Biochemist: What is the target here, and where on it does the binder sit?

Structural biologist: It is RecX from a Bacteroidota bacterium, a regulatory protein best known for modulating the recombinase RecA; the sequence may cover only one domain. The site is mostly helical. Tyr137, Leu139 and Tyr140 offer nonpolar and aromatic surface, Arg80, Arg118, Lys132 and Lys133 bring positive charge, and Glu84 and Asp136 bring negative charge.

Biochemist: These are the two sequences, the second being an 84-residue minibinder that meets the site with its helix 2, its helix 3 and the loop between them.
Target: MKTERAYSIEEAKRKLEGYCAYQDRCHKEVVAKLREMRMIPEAIDQIVVHLIQENFLNEERFAQSFARGKFSIKKWGRNRIVSELKQRNISKYNIATALKEIDPEDYLKTLDALAEKRLAQITERNPQKRKKKLADYLLYRGWESHLVYEKLKELVP
Starting binder: MSRRTARVARRALRRAARLVSRRATPSQARVLARRAERQLRIAMDAMDDDPDFDPDDPETEELISAYVNVLKQVRALEEYAASQ

This is the structural model for those sequences.
């Protein structure tokens, strides 16, 4: 456990298979895990190729799962989801595919519900300050400016 | 939120603000925007992971507002970088 015993390539493969099976992983996470295990670059390359070939590591699947989870559970807007996927070195193609996992109608309904819930929590009475607090919260969660400000016009005349 | 969370978020936001305020060429701006966005992510993750996160708390609202202000500057910097 706290031992510094080196992993063989085969031991590392088995460990990473479990790591990926537990939860979809991106390439960046897998490489970081292998570096933590003190694997040298050549071994890392071999193990990553293995994981891809055996479909333990699939960046399209990771991106889709990420987008679904962050939208459905955290209510993140697309800007935040895209930013997080870019930080994980996910390709533009896989980001585009991942965003298709979010139904456009569900997206707008979620924004409506989130905005109404937040507005009900804001005790500030000044209309301009209420607008700012609502806008800041929605923008912080990654919702697009044009959607946020249109929603503000609807909810805080 | 905890005092530790607030300290982490403030430090990250200050670092991001300094990065986006630098004078830069378009190619330098691309690097600065990426670094600033990483700092924004550190602040966001710290706040999201705190079980006492409360958007109605004045300190939390101040941090959210600062985050949004810096995010706007990051986006402006990205747009400048893309002007090449």
């Amino acid at each position: 456990m706290k031992t510094e015993r080196a992993y063989s390539i085969e031991e590392a493969k088995r460990k990473l298979e479990g790591y990926c099976a537990y939860q979809d992983r991106c390439h960046k996470e897998v490489v970081a895990k292998l570096r933590e295990m003190r694997m040298i670059p050549e071994a890392i390359d071999q193990i990553v190729v293995h994981l891809i070939q055996e479909n333990f590591l699939n960046e399209e699947r990771f991106a889709q799962s990420f987008a679904r989870g962050k939208f459905s559970i955290k209510k993140w807007g697309r800007n935040r989801i895209v930013s997080e996927l870019k930080q994980r070195n996910i390709s533009k193609y896989n980001i585009a595919t991942a965003l298709k996992e979010i139904d456009p109608e569900d997206y707008l309904k979620t924004l409506d519900a989130l905005a109404e819930k937040r507005l009900a929590q804001i005790t500030e009475r000044n209309p301009q300050k209420r607008k700012k607090k609502l806008a800041d919260y929605l923008l912080y969660r990654g919702w697009e400016s044009h959607l946020v400000y249109e929603k503000l016009k609807e909810l805080v005349p | 939120m905890s005092r530790r969370t607030a300290r982490v978020a403030r430090r990250a936001l200050r670092r991001a603000a300094r990065l986006v305020s630098r004078r830069a060429t378009p190619s330098q701006a691309r690097v600065l925007a990426r670094r600033a966005e990483r700092q924004l992510r550190i602040a966001m993750d710290a706040m999201d992971d705190d079980p006492d996160f409360d958007p109605d708390d004045p300190e939390t609202e101040e941090l959210i507002s600062a985050y949004v202000n810096v995010l706007k500057q990051v986006r402006a910097l990205e747009e400048y970088a893309a002007s090449q």

Structural biologist: That starting binder is our first template. Every structure and every binding outcome we discuss is calculated, not measured.

Biochemist: Start in helix 3. Is Ile64→Leu likely to be harmful to binding?

Structural biologist: Yes, the prediction is much weaker binding, so the template keeps Ile64. Ile64 lies against the target's Asp136 and Tyr140. With Leu64 the model settles on no reliable placement, so those contacts can't be counted on. The two side chains are equally greasy and differ in shape, so fit is a plausible reason.

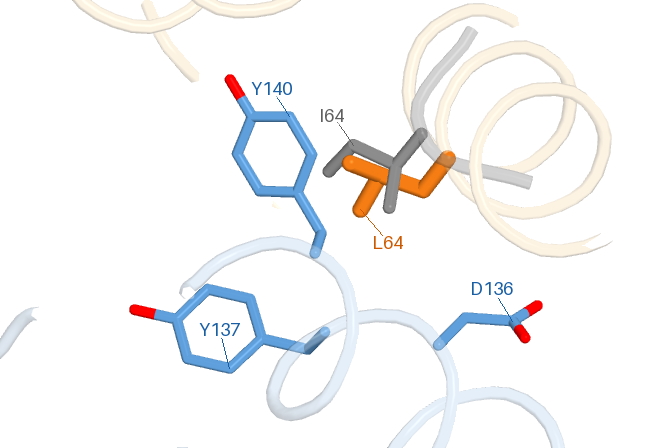
Ile64→Leu, with the old side chain gray, the new one orange and the target's Asp136, Tyr137 and Tyr140 blue. Dashes in these pictures mark polar contacts in a single prediction; the text follows the consensus of the predictions, so the two can differ.

Biochemist: Now helix 2. What's the binding verdict on Met44→Gln?

Structural biologist: Favorable: stronger binding is predicted, and Gln44 enters the template. Met44 only rests against the target's Arg80 and Tyr140. Gln44 keeps both contacts and adds side-chain hydrogen bonds to Arg80 and to the backbone of Tyr140. A polar side chain probably suits this spot because it can make those bonds and Met cannot.

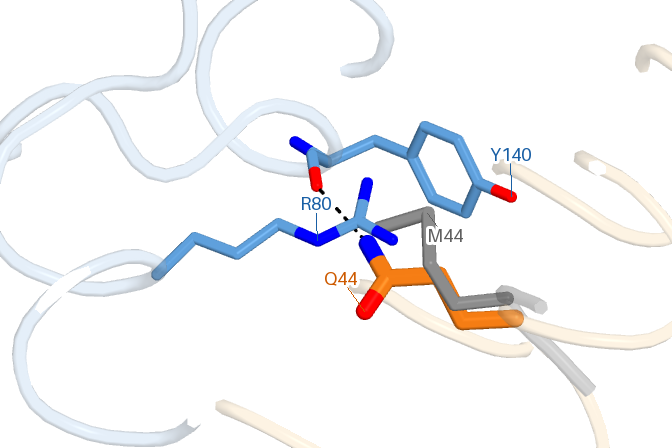
Met44→Gln beside the target's Arg80 and Tyr140.

Biochemist: Tell me plainly whether Asp52→Gly in the loop, made together with Tyr67→Phe in helix 3, helps or harms binding.

Structural biologist: The pair helps, by prediction, and both replacements join the template. The contacts don't show why. Residue 52 has no steady target contact before or after, and residue 67 stays against the target's Tyr140 either way. The binder's Arg41 even loses a salt bridge with the target's Glu84. Neither replacement can claim the gain alone.

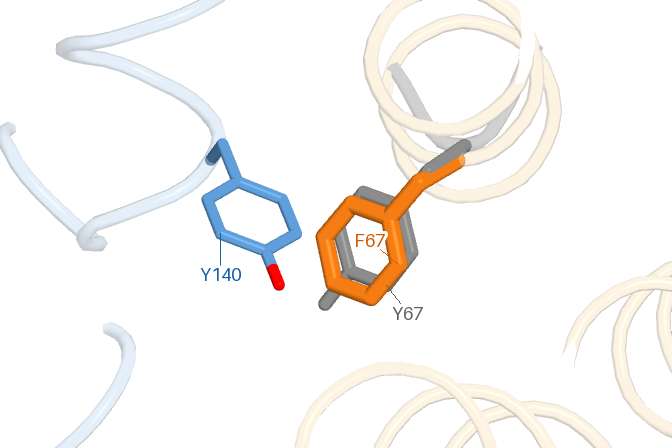
Tyr67→Phe beside the target's Tyr140.

Biochemist: Briefly: Asp45→Glu in helix 2, and binding?

Structural biologist: No real effect is predicted, and the template keeps Asp45. Asp45 pairs with the target's Arg80 while sitting near the like charge of Glu84. Glu45 loses the salt bridge and keeps the unfavorable neighbor, and the binder's Asp48 loses its packing against Tyr140. Asp48 still pairs with Arg80, which may be why so little changes.

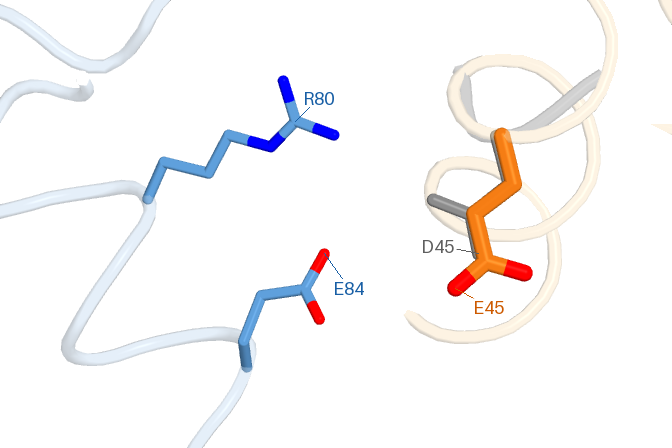
Asp45→Glu beside the target's Arg80 and Glu84.

Biochemist: Could Val68→Phe in helix 3 boost the binder's avidity for the target?

Structural biologist: No, it is expected to reduce binding sharply, so Val68 stays in the template. Val68 nestles among the target's Asp136, Leu139 and Tyr140. For Phe68 the model gives no dependable position. Phe is much bulkier, and the space there is probably too tight for it.

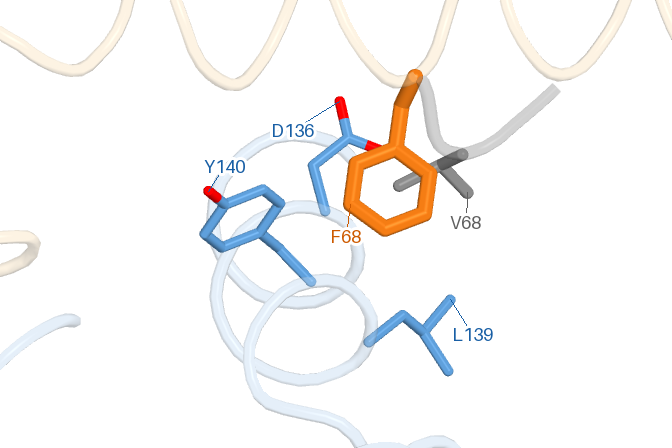
Val68→Phe beside the target's Asp136, Leu139 and Tyr140.

Biochemist: Claim: the mutant with Asp45→Leu and Glu61→Asp is a better binder than the template. Agree or disagree?

Structural biologist: Disagree; the two are predicted to be about equal, and the template is unchanged. Leu45 has no steady contact, so the salt bridge with the target's Arg80 is gone, and Asp48 again loses its packing on Tyr140. Asp61 keeps the salt bridge with the target's Lys133 but not the packing against it. The binder's Asp56 gains a hydrogen bond to the target's Thr123. Gains and losses may offset, though the pair can't be separated.

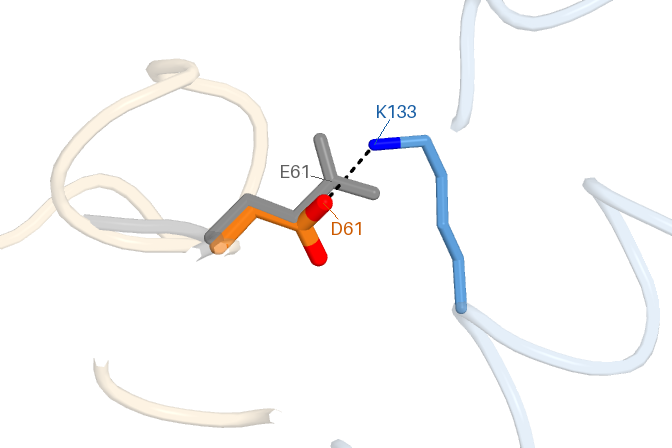
Glu61→Asp beside the target's Lys133.

Biochemist: Is the pair Phe67→Tyr and Leu71→Tyr, both in helix 3, likely to be harmful?

Structural biologist: Yes, strongly so by prediction, and the template keeps Phe67 and Leu71. The contacts don't explain it. Tyr67 still lies against the target's Tyr140, and Tyr71 trades a slight touch on Leu139 for a hydrogen bond to Asn79. Arg41 also gains a hydrogen bond to the target's Gln87. Which replacement does the damage is unresolved.

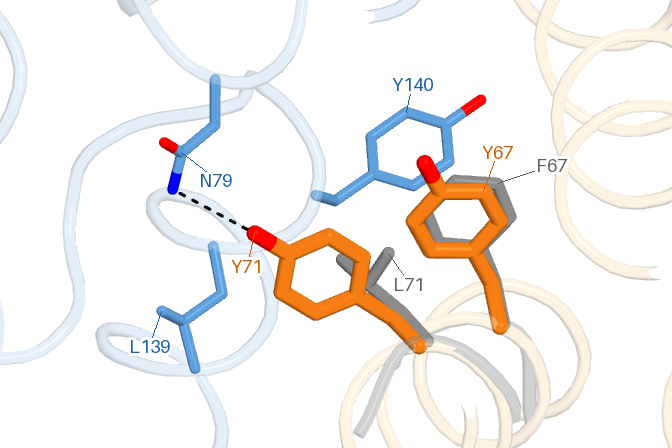
Phe67→Tyr and Leu71→Tyr with the target's Asn79, Leu139 and Tyr140.

Biochemist: What's the verdict on Asp48→Arg, in helix 2?

Structural biologist: Unfavorable: much weaker binding is predicted, so Asp48 remains in the template. Asp48 forms a salt bridge with the target's Arg80 and both hydrogen-bonds to and packs against Tyr140. Arg48 has no trustworthy modelled placement. Reversing the charge probably turns attraction to Arg80 into repulsion.

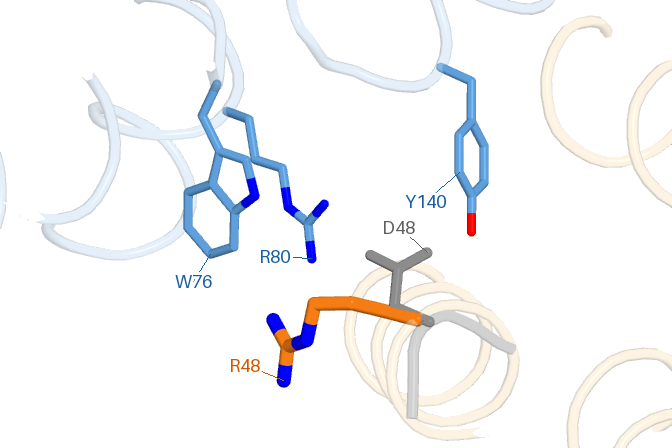
Asp48→Arg, laid onto the earlier design's pose, with the target's Trp76, Arg80 and Tyr140.

Biochemist: Tell me plainly: does Pro55→Trp in the loop, combined with Val68→Lys in helix 3, help or harm?

Structural biologist: It harms, by a large predicted margin, and the template stands. Pro55 sits against the target's Arg118 and Tyr137, and Val68 against Asp136, Leu139 and Tyr140. Neither new side chain gets a reliable position. Lys68 would put a charge where a small nonpolar group sits, a likely problem, but Trp55 may share the blame.

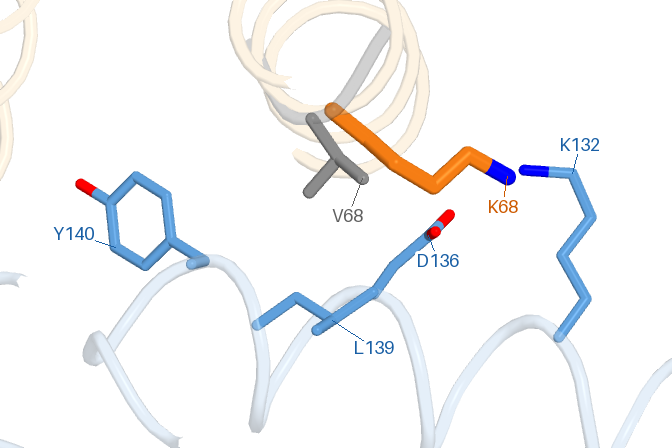
Val68→Lys, laid onto the earlier design's pose, with the target's Lys132, Asp136, Leu139 and Tyr140.

Biochemist: Briefly: Gln44→Leu in helix 2 plus Lys72→Phe in helix 3, and binding?

Structural biologist: The pair is predicted to impair it badly; Gln44 and Lys72 stay in the template. Gln44 hydrogen-bonds to the target's Arg80 and to the backbone of Tyr140, and Leu has no polar group to do so. Lys72 makes only slight contact with Leu139 and Tyr149. The model places neither new side chain with confidence, and their effects can't be told apart.

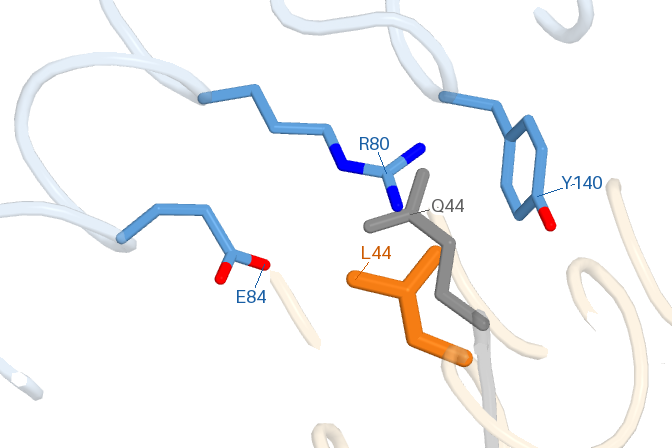
Gln44→Leu beside the target's Arg80, Glu84 and Tyr140.

Biochemist: Could Arg34→Tyr and Met47→Gln, both in helix 2, boost avidity?

Structural biologist: No, the pair is expected to cut binding heavily, and the template keeps Arg34 and Met47. Arg34 hydrogen-bonds to the target's Asn89 and to the backbone of Lys86; Tyr34 rests on Gln87 instead. Gln47 swaps Met47's packing on Tyr140 for a hydrogen bond, and Asp48 loses its own packing there. The lost hydrogen bonds and lost nonpolar contact could each contribute.

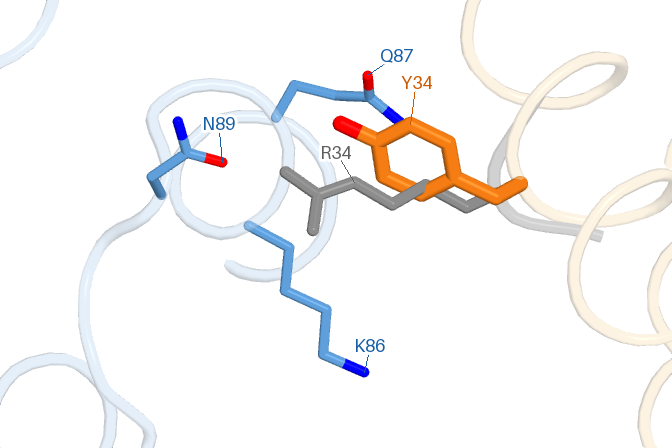
Arg34→Tyr with the target's Lys86, Gln87 and Asn89.

Biochemist: Claim: the Gln44→Ile mutant is a better binder than the template. Agree?

Structural biologist: Disagree; it is predicted to bind far worse, so Gln44 stays. Ile44 still lies against the target's Arg80 and Tyr140, but both of Gln44's hydrogen bonds vanish, and Asp48 loses its packing on Tyr140. This replacement stands alone, which strengthens the inference that a polar side chain matters here.

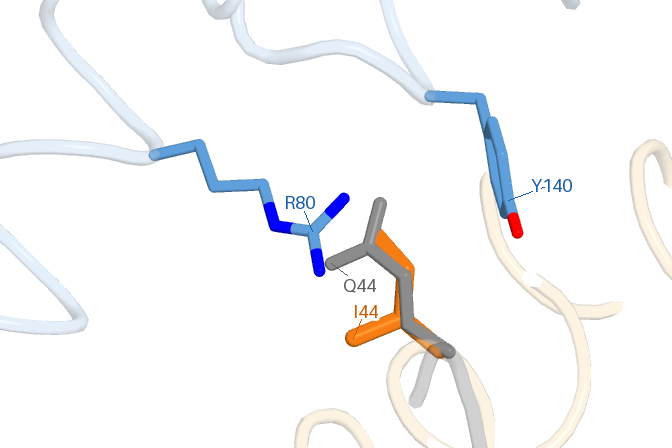
Gln44→Ile beside the target's Arg80 and Tyr140.

Biochemist: Is Phe67→Met, in helix 3, likely to be harmful?

Structural biologist: Yes, with a large predicted loss, and Phe67 holds its place in the template. Phe67 packs against the target's Tyr140, whereas Met67 has no dependable modelled position. Met is nonpolar too but lacks a ring, so aromatic contact with Tyr140 is probably what counts.

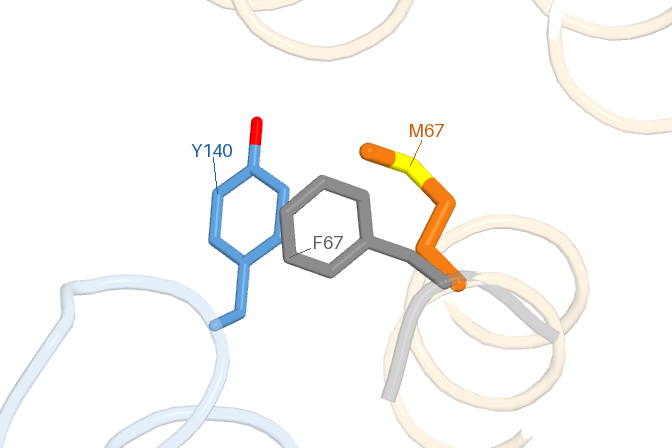
Phe67→Met beside the target's Tyr140.

Biochemist: What's the verdict on Glu61→Ser, in helix 3?

Structural biologist: Favorable: much stronger binding is predicted, and Ser61 enters the template. Glu61 has a salt bridge with the target's Lys133 and packs against it, while Ser61 hardly meets it. Meanwhile the binder's Asp56 picks up a salt bridge with Lys133. Perhaps Asp56 serves that charge well enough once Glu61 is gone, though the contacts alone don't account for so large a gain.

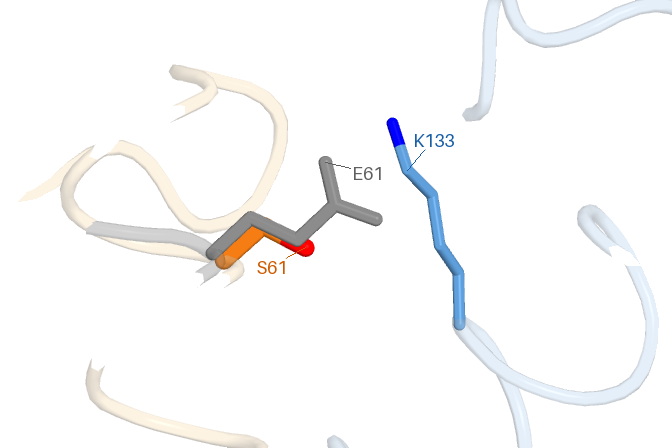
Glu61→Ser beside the target's Lys133.

Biochemist: Tell me plainly whether Pro55→Tyr together with Ile64→Leu helps or harms.

Structural biologist: It harms, and the predicted drop is large; the template keeps Pro55 and Ile64. Tyr55 retains its contacts with the target's Arg118 and Tyr137 and adds a hydrogen bond to Arg141. Leu64 touches Tyr140 but no longer Asp136. Elsewhere, Asp45 loses Arg80, Asp56 loses Lys133 and Ser65 loses its hydrogen bond to Asp136. Leu64 also does badly alone in the earlier template, so it is a suspect, but Tyr55 isn't cleared.

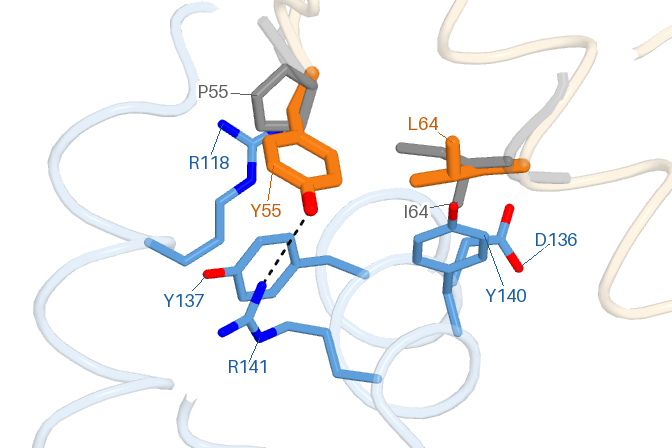
Pro55→Tyr and Ile64→Leu with the target's Arg118, Asp136, Tyr137, Tyr140 and Arg141.

Biochemist: Briefly: Met47→Glu in helix 2, and binding?

Structural biologist: It is predicted to impair binding severely, so Met47 stays. Glu47 keeps packing on the target's Tyr140 and gains a hydrogen bond to it and a salt bridge with Arg80. But Asp45 loses its salt bridge with Arg80, and Asp48 loses both contacts with Tyr140. A third acid probably competes with its neighbors more than it adds.

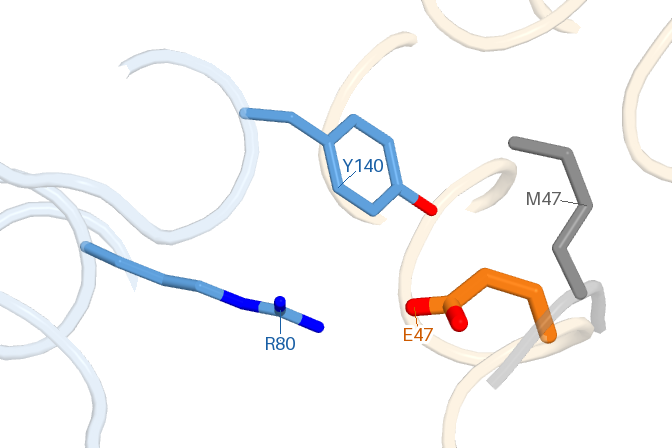
Met47→Glu beside the target's Arg80 and Tyr140.

Biochemist: Which design stands as the overall best?

Structural biologist: The template carrying Met44→Gln, Asp52→Gly, Tyr67→Phe and Glu61→Ser, predicted to bind far better than the starting binder.
Best design: MSRRTARVARRALRRAARLVSRRATPSQARVLARRAERQLRIAQDAMDDDPGFDPDDPETSELISAFVNVLKQVRALEEYAASQ

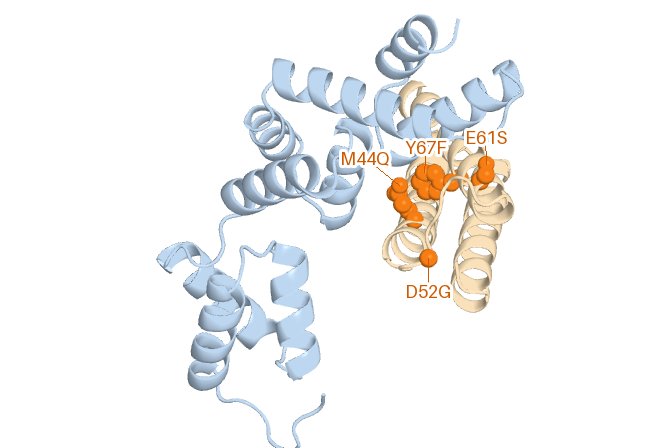
The whole final complex, target pale blue and binder pale orange, with the side chains that differ from the start shown as orange spheres.

Biochemist: So what does this target want from a binder?

Structural biologist: The predictions favor a binder built around the target's Tyr140 and Arg80. Position 44 wants a polar side chain that hydrogen-bonds to both; Gln beats Met and Ile, and Leu fails in a pair. Position 48 wants an acid facing Arg80, not a positive charge. Position 47 favors nonpolar Met: Glu fails alone, and Gln fails in the one pair that includes it.

In helix 3, position 67 wants an aromatic ring, with Met a poor substitute; whether Phe truly beats Tyr is unsettled, since they are compared only in pairs. Position 64 favors Ile over Leu, and position 68 favors compact Val over bulky Phe, with Lys doubtful.

Near Lys133, Ser61 with Asp56 close by is preferred to Glu61. Position 45 is forgiving, as losing its salt bridge is predicted to cost little. Pro55 is best left alone, though its replacements are tested only in company. Above all, avoid bulk or reversed charge where the fit is already close, and don't assume that an extra contact improves the predicted binding.